# Side-chain replacements in a minibinder against TsaB

The target was TsaB, the type 1 dimerization subunit of the tRNA (adenosine(37)-N6)-threonylcarbamoyltransferase complex from Candidatus Woesebacteria.

Target sequence: MKLYIDTSNSQNIKIILDEEVFETQSHKNSSQFLLSFIDESLKKKKKKIRDIKSIEVNVGPGSFTGLRVGVSVANILGYELNIPVNGVDIKTKKYLNIKYE

Starting minibinder: SLSEEQKEIQEYGILRVKVLPILAKEGFSKEELLKRYKREKEEYEKYKKFFPEEVRKKFEEGFKEVEKALS

Modelled complex:
């Protein structure tokens, strides 16, 4: 299963699990909230976090604060699950960076 | 105040700890979790003196959650 993360808008979280879209408005755009939202969305789809085999994350353009949230979570999941993020093997500890400043 | 590098170390460290209980309920073994817990605990102890008290509290809350998942 592929996970896509888009937090480029600081007021909104969008994820896609394979082809199913999950969105929510975020009043607290935080990495911990995004992680909880991913977990909840997996439960609704009756999937497990181990079922994720690749991650794609929006690295820009968009809100720097919002993008940092999505990139942070994608990096940590890629690292802990040992799966590629935007086609990059994260286990060598080079996390993806935001393209924006 | 913290440098941008120090902020990144704190944020990713807290996230790595916070993700562990989710991995536990999704079929990671206690051995896999203990290995990750020990790694994060050792790194935390190495850097905790450079963290503000609020950051240390977040780490310690996260570690307690992992410990419950390991028990």
């Amino acid at each position: 299963m592929k996970l896509y993360i888009d937090t480029s808008n600081s007021q909104n979280i969008k994820i896609i699990l394979d082809e199913e879209v999950f969105e929510t408005q975020s009043h607290k755009n935080s990495s911990q909230f995004l992680l909880s939202f991913i977990d909840e969305s997996l439960k609704k789809k009756k999937k497990k976090i181990r079922d994720i085999k690749s991650i794609e994350v929006n690295v820009g353009p968009g809100s720097f604060t919002g993008l940092r949230v999505g990139v942070s979570v994608a990096n940590i999941l890629g690292y802990e699950l040992n799966i590629p993020v935007n086609g990059v093997d994260i286990k060598t500890k080079k996390y993806l960076n935001i393209k924006y400043e | 105040s913290l440098s941008e590098e120090q902020k990144e170390i704190q944020e990713y460290g807290i996230l790595r700890v916070k993700v562990l209980p989710i991995l536990a309920k999704e079929g990671f073994s206690k051995e896999e979790l203990l290995k990750r817990y020990k790694r994060e605990k050792e790194e935390y102890e190495k850097y905790k003196k450079f963290f503000p008290e609020e950051v240390r509290k977040k780490f310690e809350e996260g570690f307690k959650e992992v410990e419950k998942a390991l028990s």

All structures and binding effects described here were computed, and none was tested by experiment.

## 1. L15A and K25L

With the starting design as the baseline, L15A and K25L lowered predicted affinity. In the binder's first helix, Leu15 had rested against target Ser31, Ser72 and Ile76, while Lys25 lay near the like-charged target Lys43. The variant could not be placed reliably. Alanine's smaller packing surface may have outweighed any relief of repulsion, but the two effects were not separated.

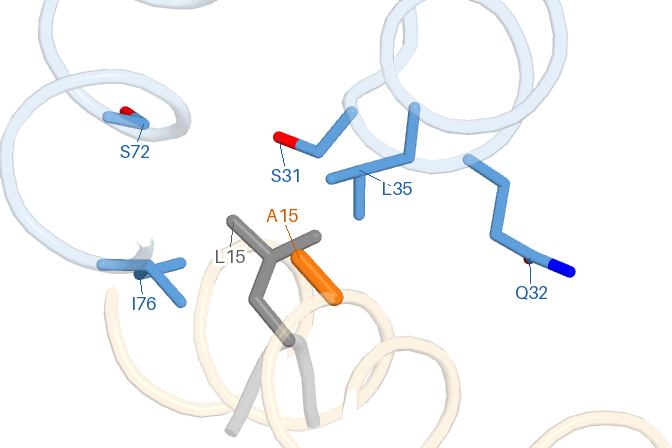
L15A beside target Ser31, Ser72 and Ile76, with the old side chain gray, the new one orange and target residues blue. Throughout, dashed lines are the polar contacts of just the one model drawn; some don't hold up in repeat predictions, and the text doesn't count them.

## 2. L15Y and R16G

After L15Y and R16G, predicted binding was sharply reduced, and no dependable arrangement emerged. Tyrosine put a bulky ring where leucine had fitted, while glycine removed the neighboring side chain that had lain against target Ile76 and Tyr79. Glycine also tends to destabilize helices, so either replacement could have contributed.

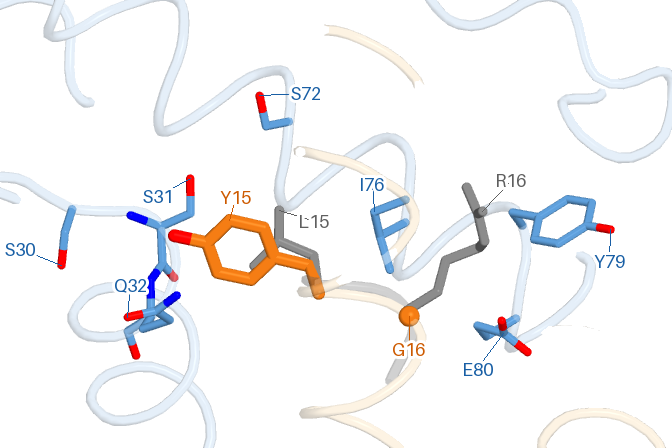
L15Y and R16G laid onto the earlier design's pose, near target Ser31, Ser72, Ile76 and Tyr79.

## 3. R36Y

For R36Y, the prediction was weaker binding than the running best. Arg36, in the binder's second helix, had held target Glu80 through a salt bridge and a hydrogen bond to its backbone. The variant's placement was uncertain, but neutral tyrosine could not supply the ion pair, a plausible reason for the loss.

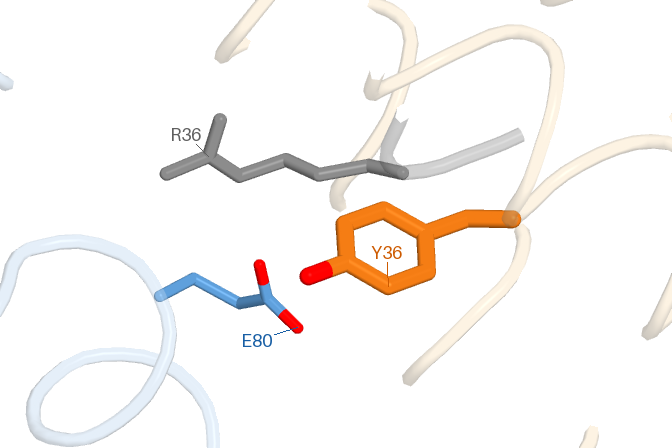
R36Y beside target Glu80.

## 4. K7M

Modelled binding under K7M was preserved. Lys7, early in the binder's first helix, had no consistent partner, and methionine only grazed target Arg68. The hydrogen bond from binder Glu11 to target Ser72 disappeared. A nonpolar side chain here apparently offered no net benefit, and it was not retained.

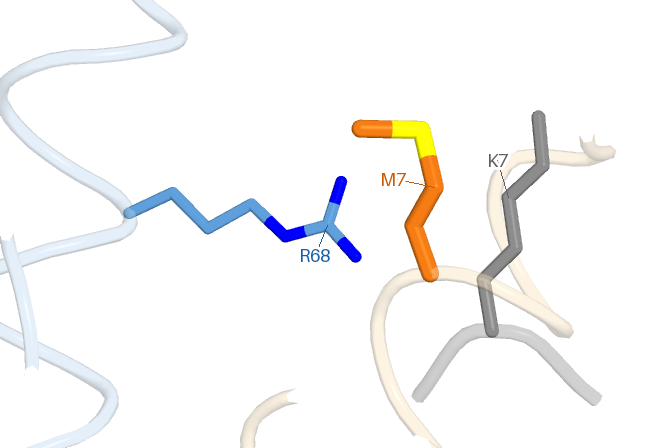
K7M near target Arg68.

## 5. E4I and K7L

The computed verdict on E4I and K7L was neutral. Binder position 4, in the first helix, made no lasting contact before or after. Leu7 hydrogen-bonded to target Arg68 through its own backbone, which required no particular side chain, and binder Ile22 gained packing against target Ile49. The starting design remained the running best.

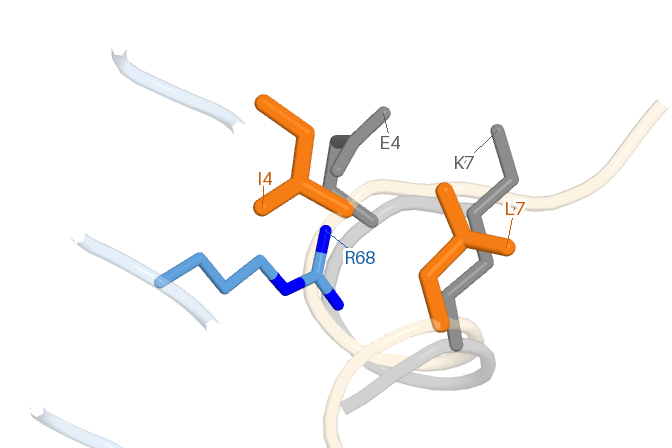
K7L and E4I with target Arg68.

## 6. L15F and I22L

Against the running best, L15F and I22L lowered predicted affinity. Binder Leu15 had contacted target Ser31, Ser72 and Ile76, and Ile22, two turns along, had touched target Leu35. Both positions stayed hydrophobic, yet the complex could not be modelled with confidence. As with tyrosine, an aromatic ring at position 15 may have fitted poorly, although neither ring was tried alone.

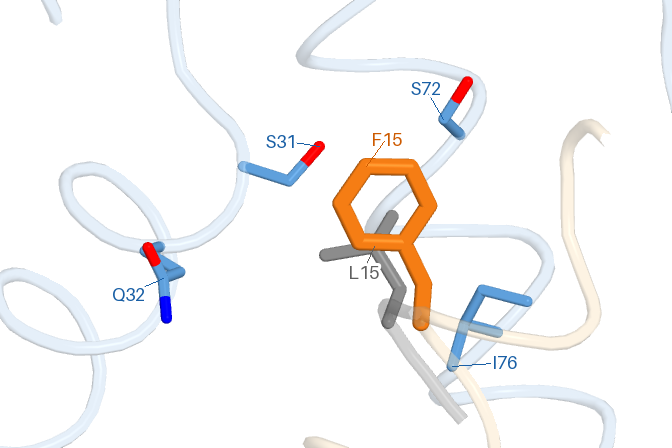
L15F among target Ser31, Gln32, Ser72 and Ile76.

## 7. S29D and R39H

After S29D and R39H, predicted binding improved. Binder position 29, in a loop, had no regular target partner in either form. In the second helix, His39 gave up arginine's hydrogen bond and packing with target Tyr79 and its salt bridge to target Glu80.

Elsewhere, binder Leu15 gained contact with target Gln32, binder Ile22 with target Ile49, and the backbone of binder Glu26 with target Arg50. Binder Glu40 no longer lay near the like-charged Glu80, though binder Glu11 and Arg16 lost contacts with target Ser72 and Tyr79, respectively. These adjustments may have repaid the losses, but neither replacement could be credited alone. Both entered the running best.

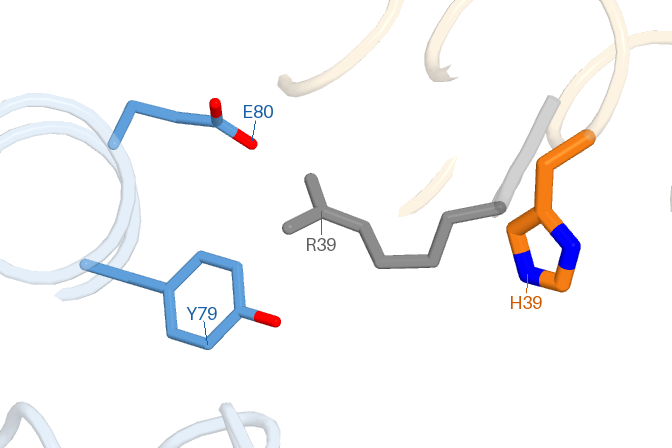
R39H near target Tyr79 and Glu80.

## 8. I22L and E26Y

For I22L and E26Y, the prediction was much weaker binding than the running best. Binder Leu22 kept isoleucine's partners, target Leu35, Asp39 and Ile49. At the end of the first helix, Tyr26 exchanged a like-charge approach to Asp39 for a hydrogen bond, but lost glutamate's hydrogen bonds to the backbone of target Ile49 and Arg50. The binder shifted, and its Arg16 left target Ile76. The lost backbone bonds were a plausible cause, although I22L could not be excluded.

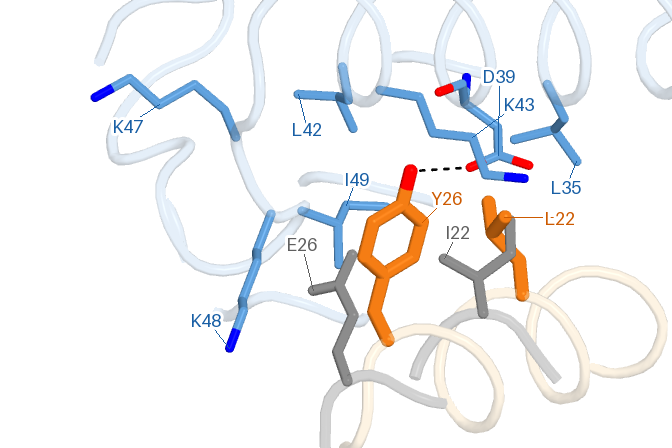
E26Y and I22L near target Leu35, Asp39, Lys48 and Ile49.

## 9. Y12I and L15E

Modelled binding under Y12I and L15E was severely impaired, leaving no trustworthy structure of the complex. In the binder's first helix, Tyr12 had packed against target Ser72, Asn75 and Ile76 and hydrogen-bonded to Asn75. Isoleucine lacked both ring and hydroxyl, while glutamate introduced a charge where leucine had met the nonpolar target Val73 and Ile76. Both changes were potentially costly.

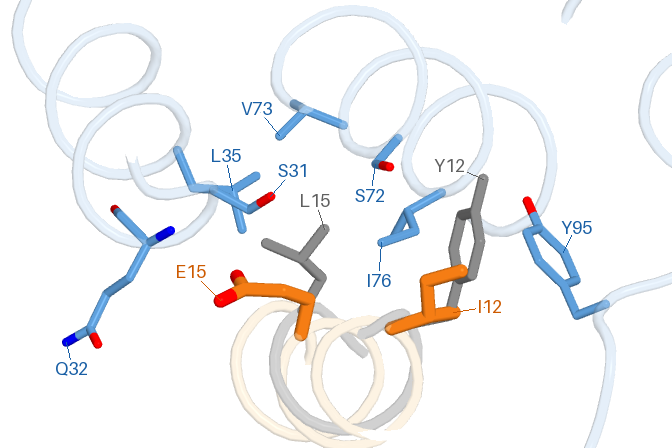
L15E and Y12I near target Ser31, Ser72, Val73, Ile76 and Tyr95.

## 10. E26Q

The computed verdict on E26Q was a large loss, with the binder's placement unresolved. Binder Glu26 had hydrogen-bonded to the backbone of target Ile49 and Arg50, despite lying near target Asp39. Glutamine was similar in size, but lacked the charge and exchanged an accepting oxygen for a donating amide group. The carboxylate's hold on the backbone therefore seemed to matter more than the nearby repulsion.

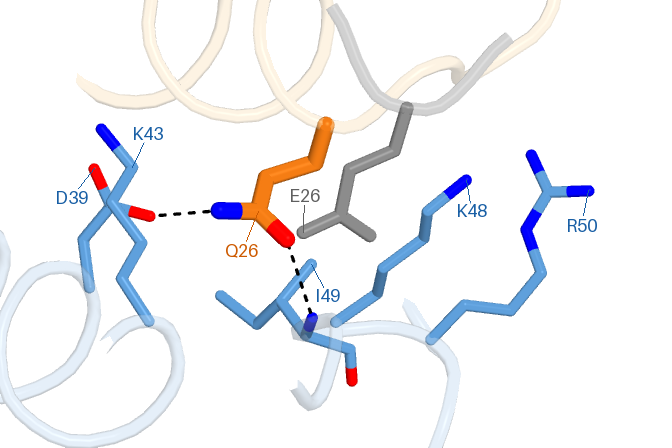
E26Q beside target Asp39, Lys48, Ile49 and Arg50.

## 11. Y12I

With the running best as the baseline, Y12I alone lowered predicted affinity. Isoleucine merely brushed target Ser72 and Ile76 and lost tyrosine's hydrogen bond to target Asn75. The salt bridge from binder Glu11 to target Arg68 also vanished. Tyrosine's reach, broad ring and polar tip appeared to suit this helical surface better than a short, branched side chain.

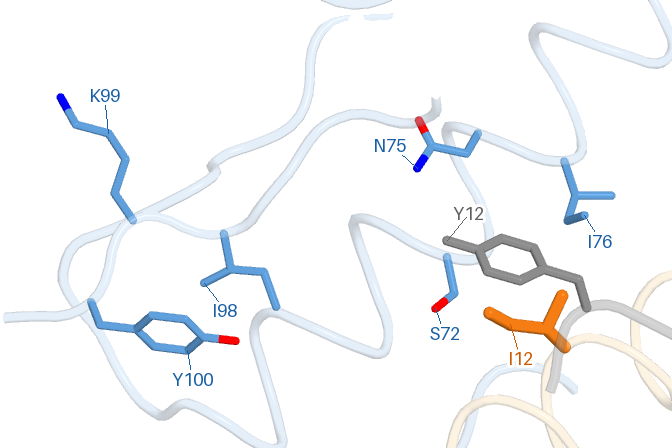
Y12I facing target Ser72, Asn75 and Ile76.

## 12. E11W and G27Y

After E11W and G27Y, predicted binding fell steeply. Tryptophan removed the charge that had paired binder Glu11 with target Arg68, and tyrosine replaced a loop glycine that had only skimmed target Arg50. Lost charge, added bulk or restricted loop geometry could have been responsible, but no reliable model distinguished them.

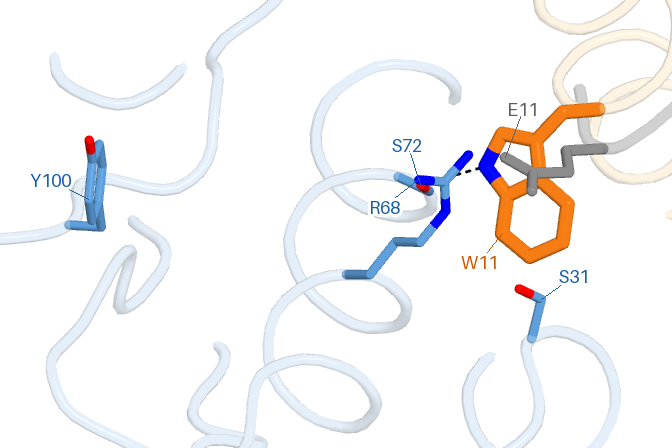
E11W near target Ser31, Arg68, Ser72 and Tyr100.

## 13. E11K

For E11K, the prediction was weaker binding than the running best. Reversing the charge abolished the salt bridge to target Arg68, and lysine made only marginal contact with target Ser72. Binder Tyr12 also lost its packing against target Asn75. Lysine apparently offered little in exchange for the ion pair.

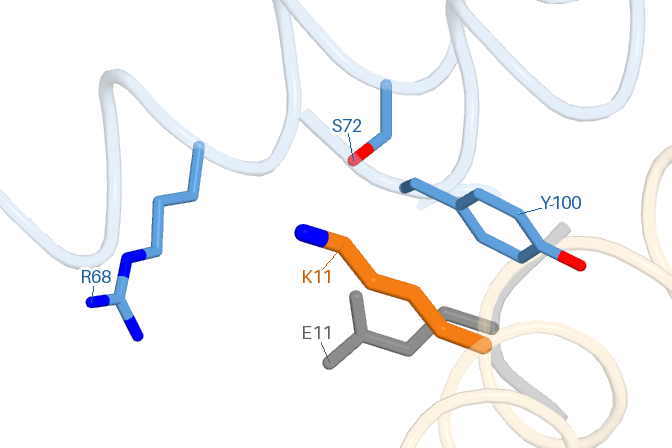
E11K near target Arg68, Ser72 and Tyr100.

## 14. L15T

Modelled binding under L15T improved. Threonine kept leucine's packing against target Ser31, Val73 and Ile76 and added hydrogen bonds to target Ser31 and Ser72. Its hydroxyl and methyl groups seemed to match this partly polar site, a compact combination that alanine, glutamate and the aromatic residues had lacked.

The binder settled differently: its Glu11 traded the salt bridge with target Arg68 for packing against Arg68 and Val69, and its Arg16 paired with target Glu80. L15T was carried forward.

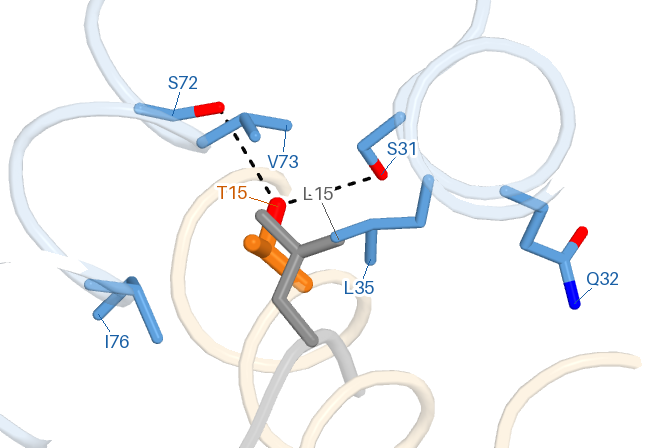
L15T among target Ser31, Ser72, Val73 and Ile76.

## 15. E26Q and R36I

The computed verdict on E26Q and R36I was a heavy loss, and no bound geometry was convincing. The pair removed both the carboxylate that held the backbone of target Ile49 and Arg50 and the arginine that paired with target Glu80. E26Q had already been damaging alone, so this variant did not establish the share due to R36I.

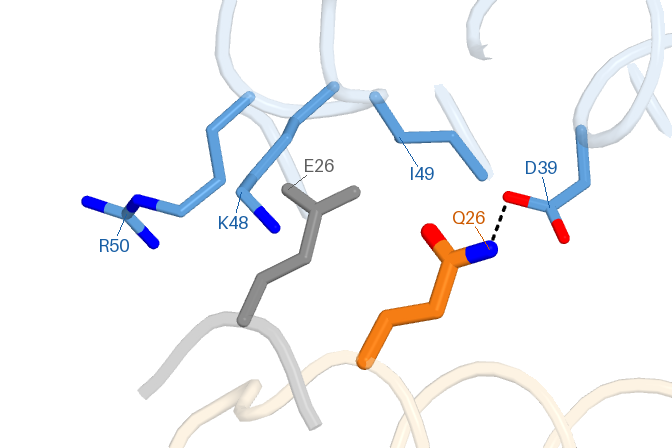
E26Q near target Asp39, Lys48, Ile49 and Arg50.

## 16. E11Q and E54K

Against the running best, E11Q and E54K raised predicted affinity. Binder Gln11 kept the packing against target Arg68 and Val69, and hydrogen-bonded to target Ser31 and Ser72, as suited an amide able to donate and accept. Arg68 gained a salt bridge with binder Glu8 and packing from binder Lys7, while binder Arg16 lost its bridge to target Glu80.

Position 54, in the binder's third helix, had no persistent contact before or after. The contacts thus pointed toward Gln11, although its effect was not isolated. Both replacements entered the running best.

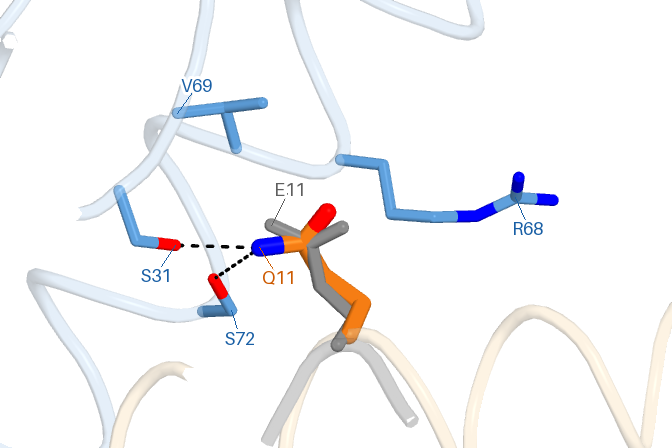
E11Q among target Ser31, Arg68, Val69 and Ser72.

## 17. R36I

After R36I alone, predicted binding was greatly reduced, and the binder could not be positioned with confidence. Its Arg36 had packed against target Glu80 and formed a salt bridge with it. Isoleucine had neither the reach nor the charge. Together with R36Y, this suggested that the site needed a long, positive side chain.

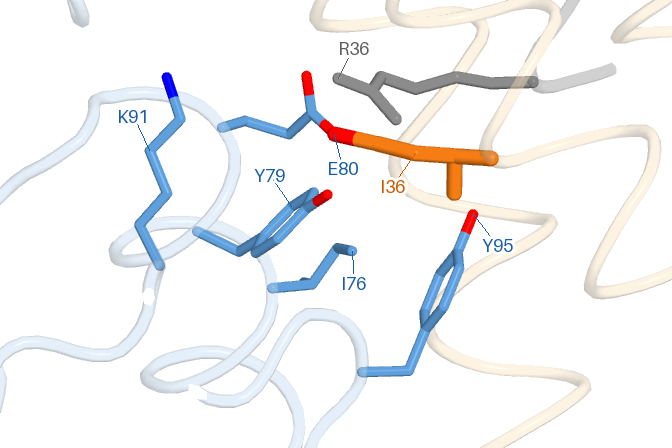
R36I near target Ile76, Tyr79 and Glu80.

## 18. K18M and K58S

For K18M and K58S, the prediction was weaker binding than the running best. In the binder's first helix, Met18 kept lysine's packing against target Gln32 but lost the hydrogen bond. In the third helix, Ser58 removed a like-charge approach to target Lys28. Binder Val19 and Arg36 also lost packing against target Leu77 and Glu80, respectively. These losses may have outweighed the relief, and neither replacement was kept.

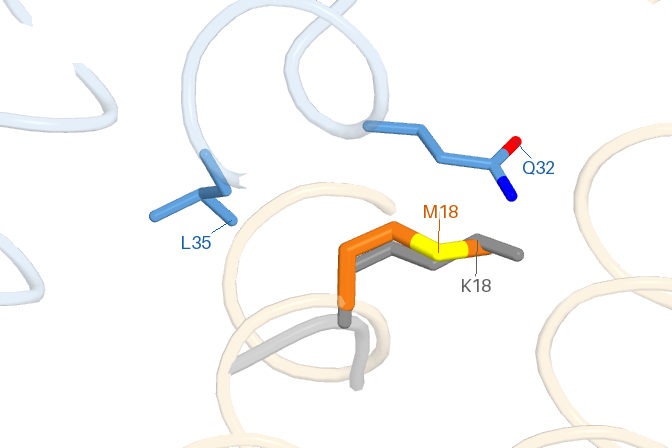
K18M beside target Gln32 and Leu35.

## The final design and the target's preferences

Variant 16 was the best overall, carrying E11Q, L15T, S29D, R39H and E54K. It was predicted to bind far better than the starting design, with a confidently modelled interface.

Final sequence: SLSEEQKEIQQYGITRVKVLPILAKEGFDKEELLKRYKHEKEEYEKYKKFFPEKVRKKFEEGFKEVEKALS

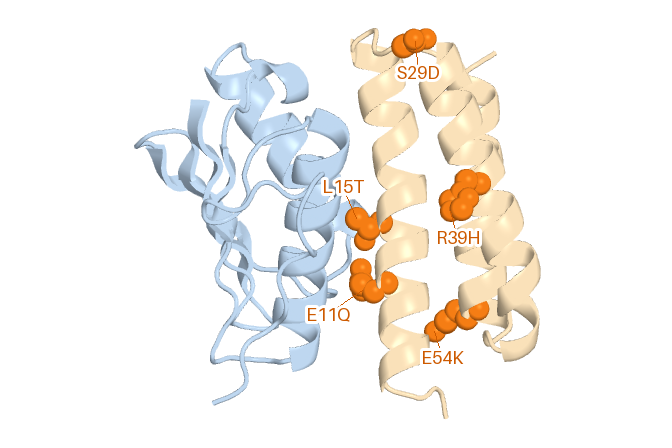
The final complex, with the target pale blue, the binder pale orange and side chains that differ from the start as orange spheres.

The predictions favored a first helix that matched the target's mixed polarity. Threonine at binder position 15 and, less certainly, glutamine at 11 suited target Ser31 and Ser72. Tyrosine at 12 reached target Asn75, and lysine at 18 bonded to target Gln32. Aliphatic residues at 19 and 22 covered target Leu35, Ile49, Ile76 and Leu77, while glutamates at 4 and 8 paired with target Arg68.

The predictions also favored keeping two charged anchors: glutamate at binder position 26 for the backbone of target Ile49 and Arg50, and arginine at 36 for target Glu80. They disfavored neutral replacements at either anchor, isoleucine at 12, lysine at 11 and, on paired evidence only, alanine, glutamate or aromatic rings at 15.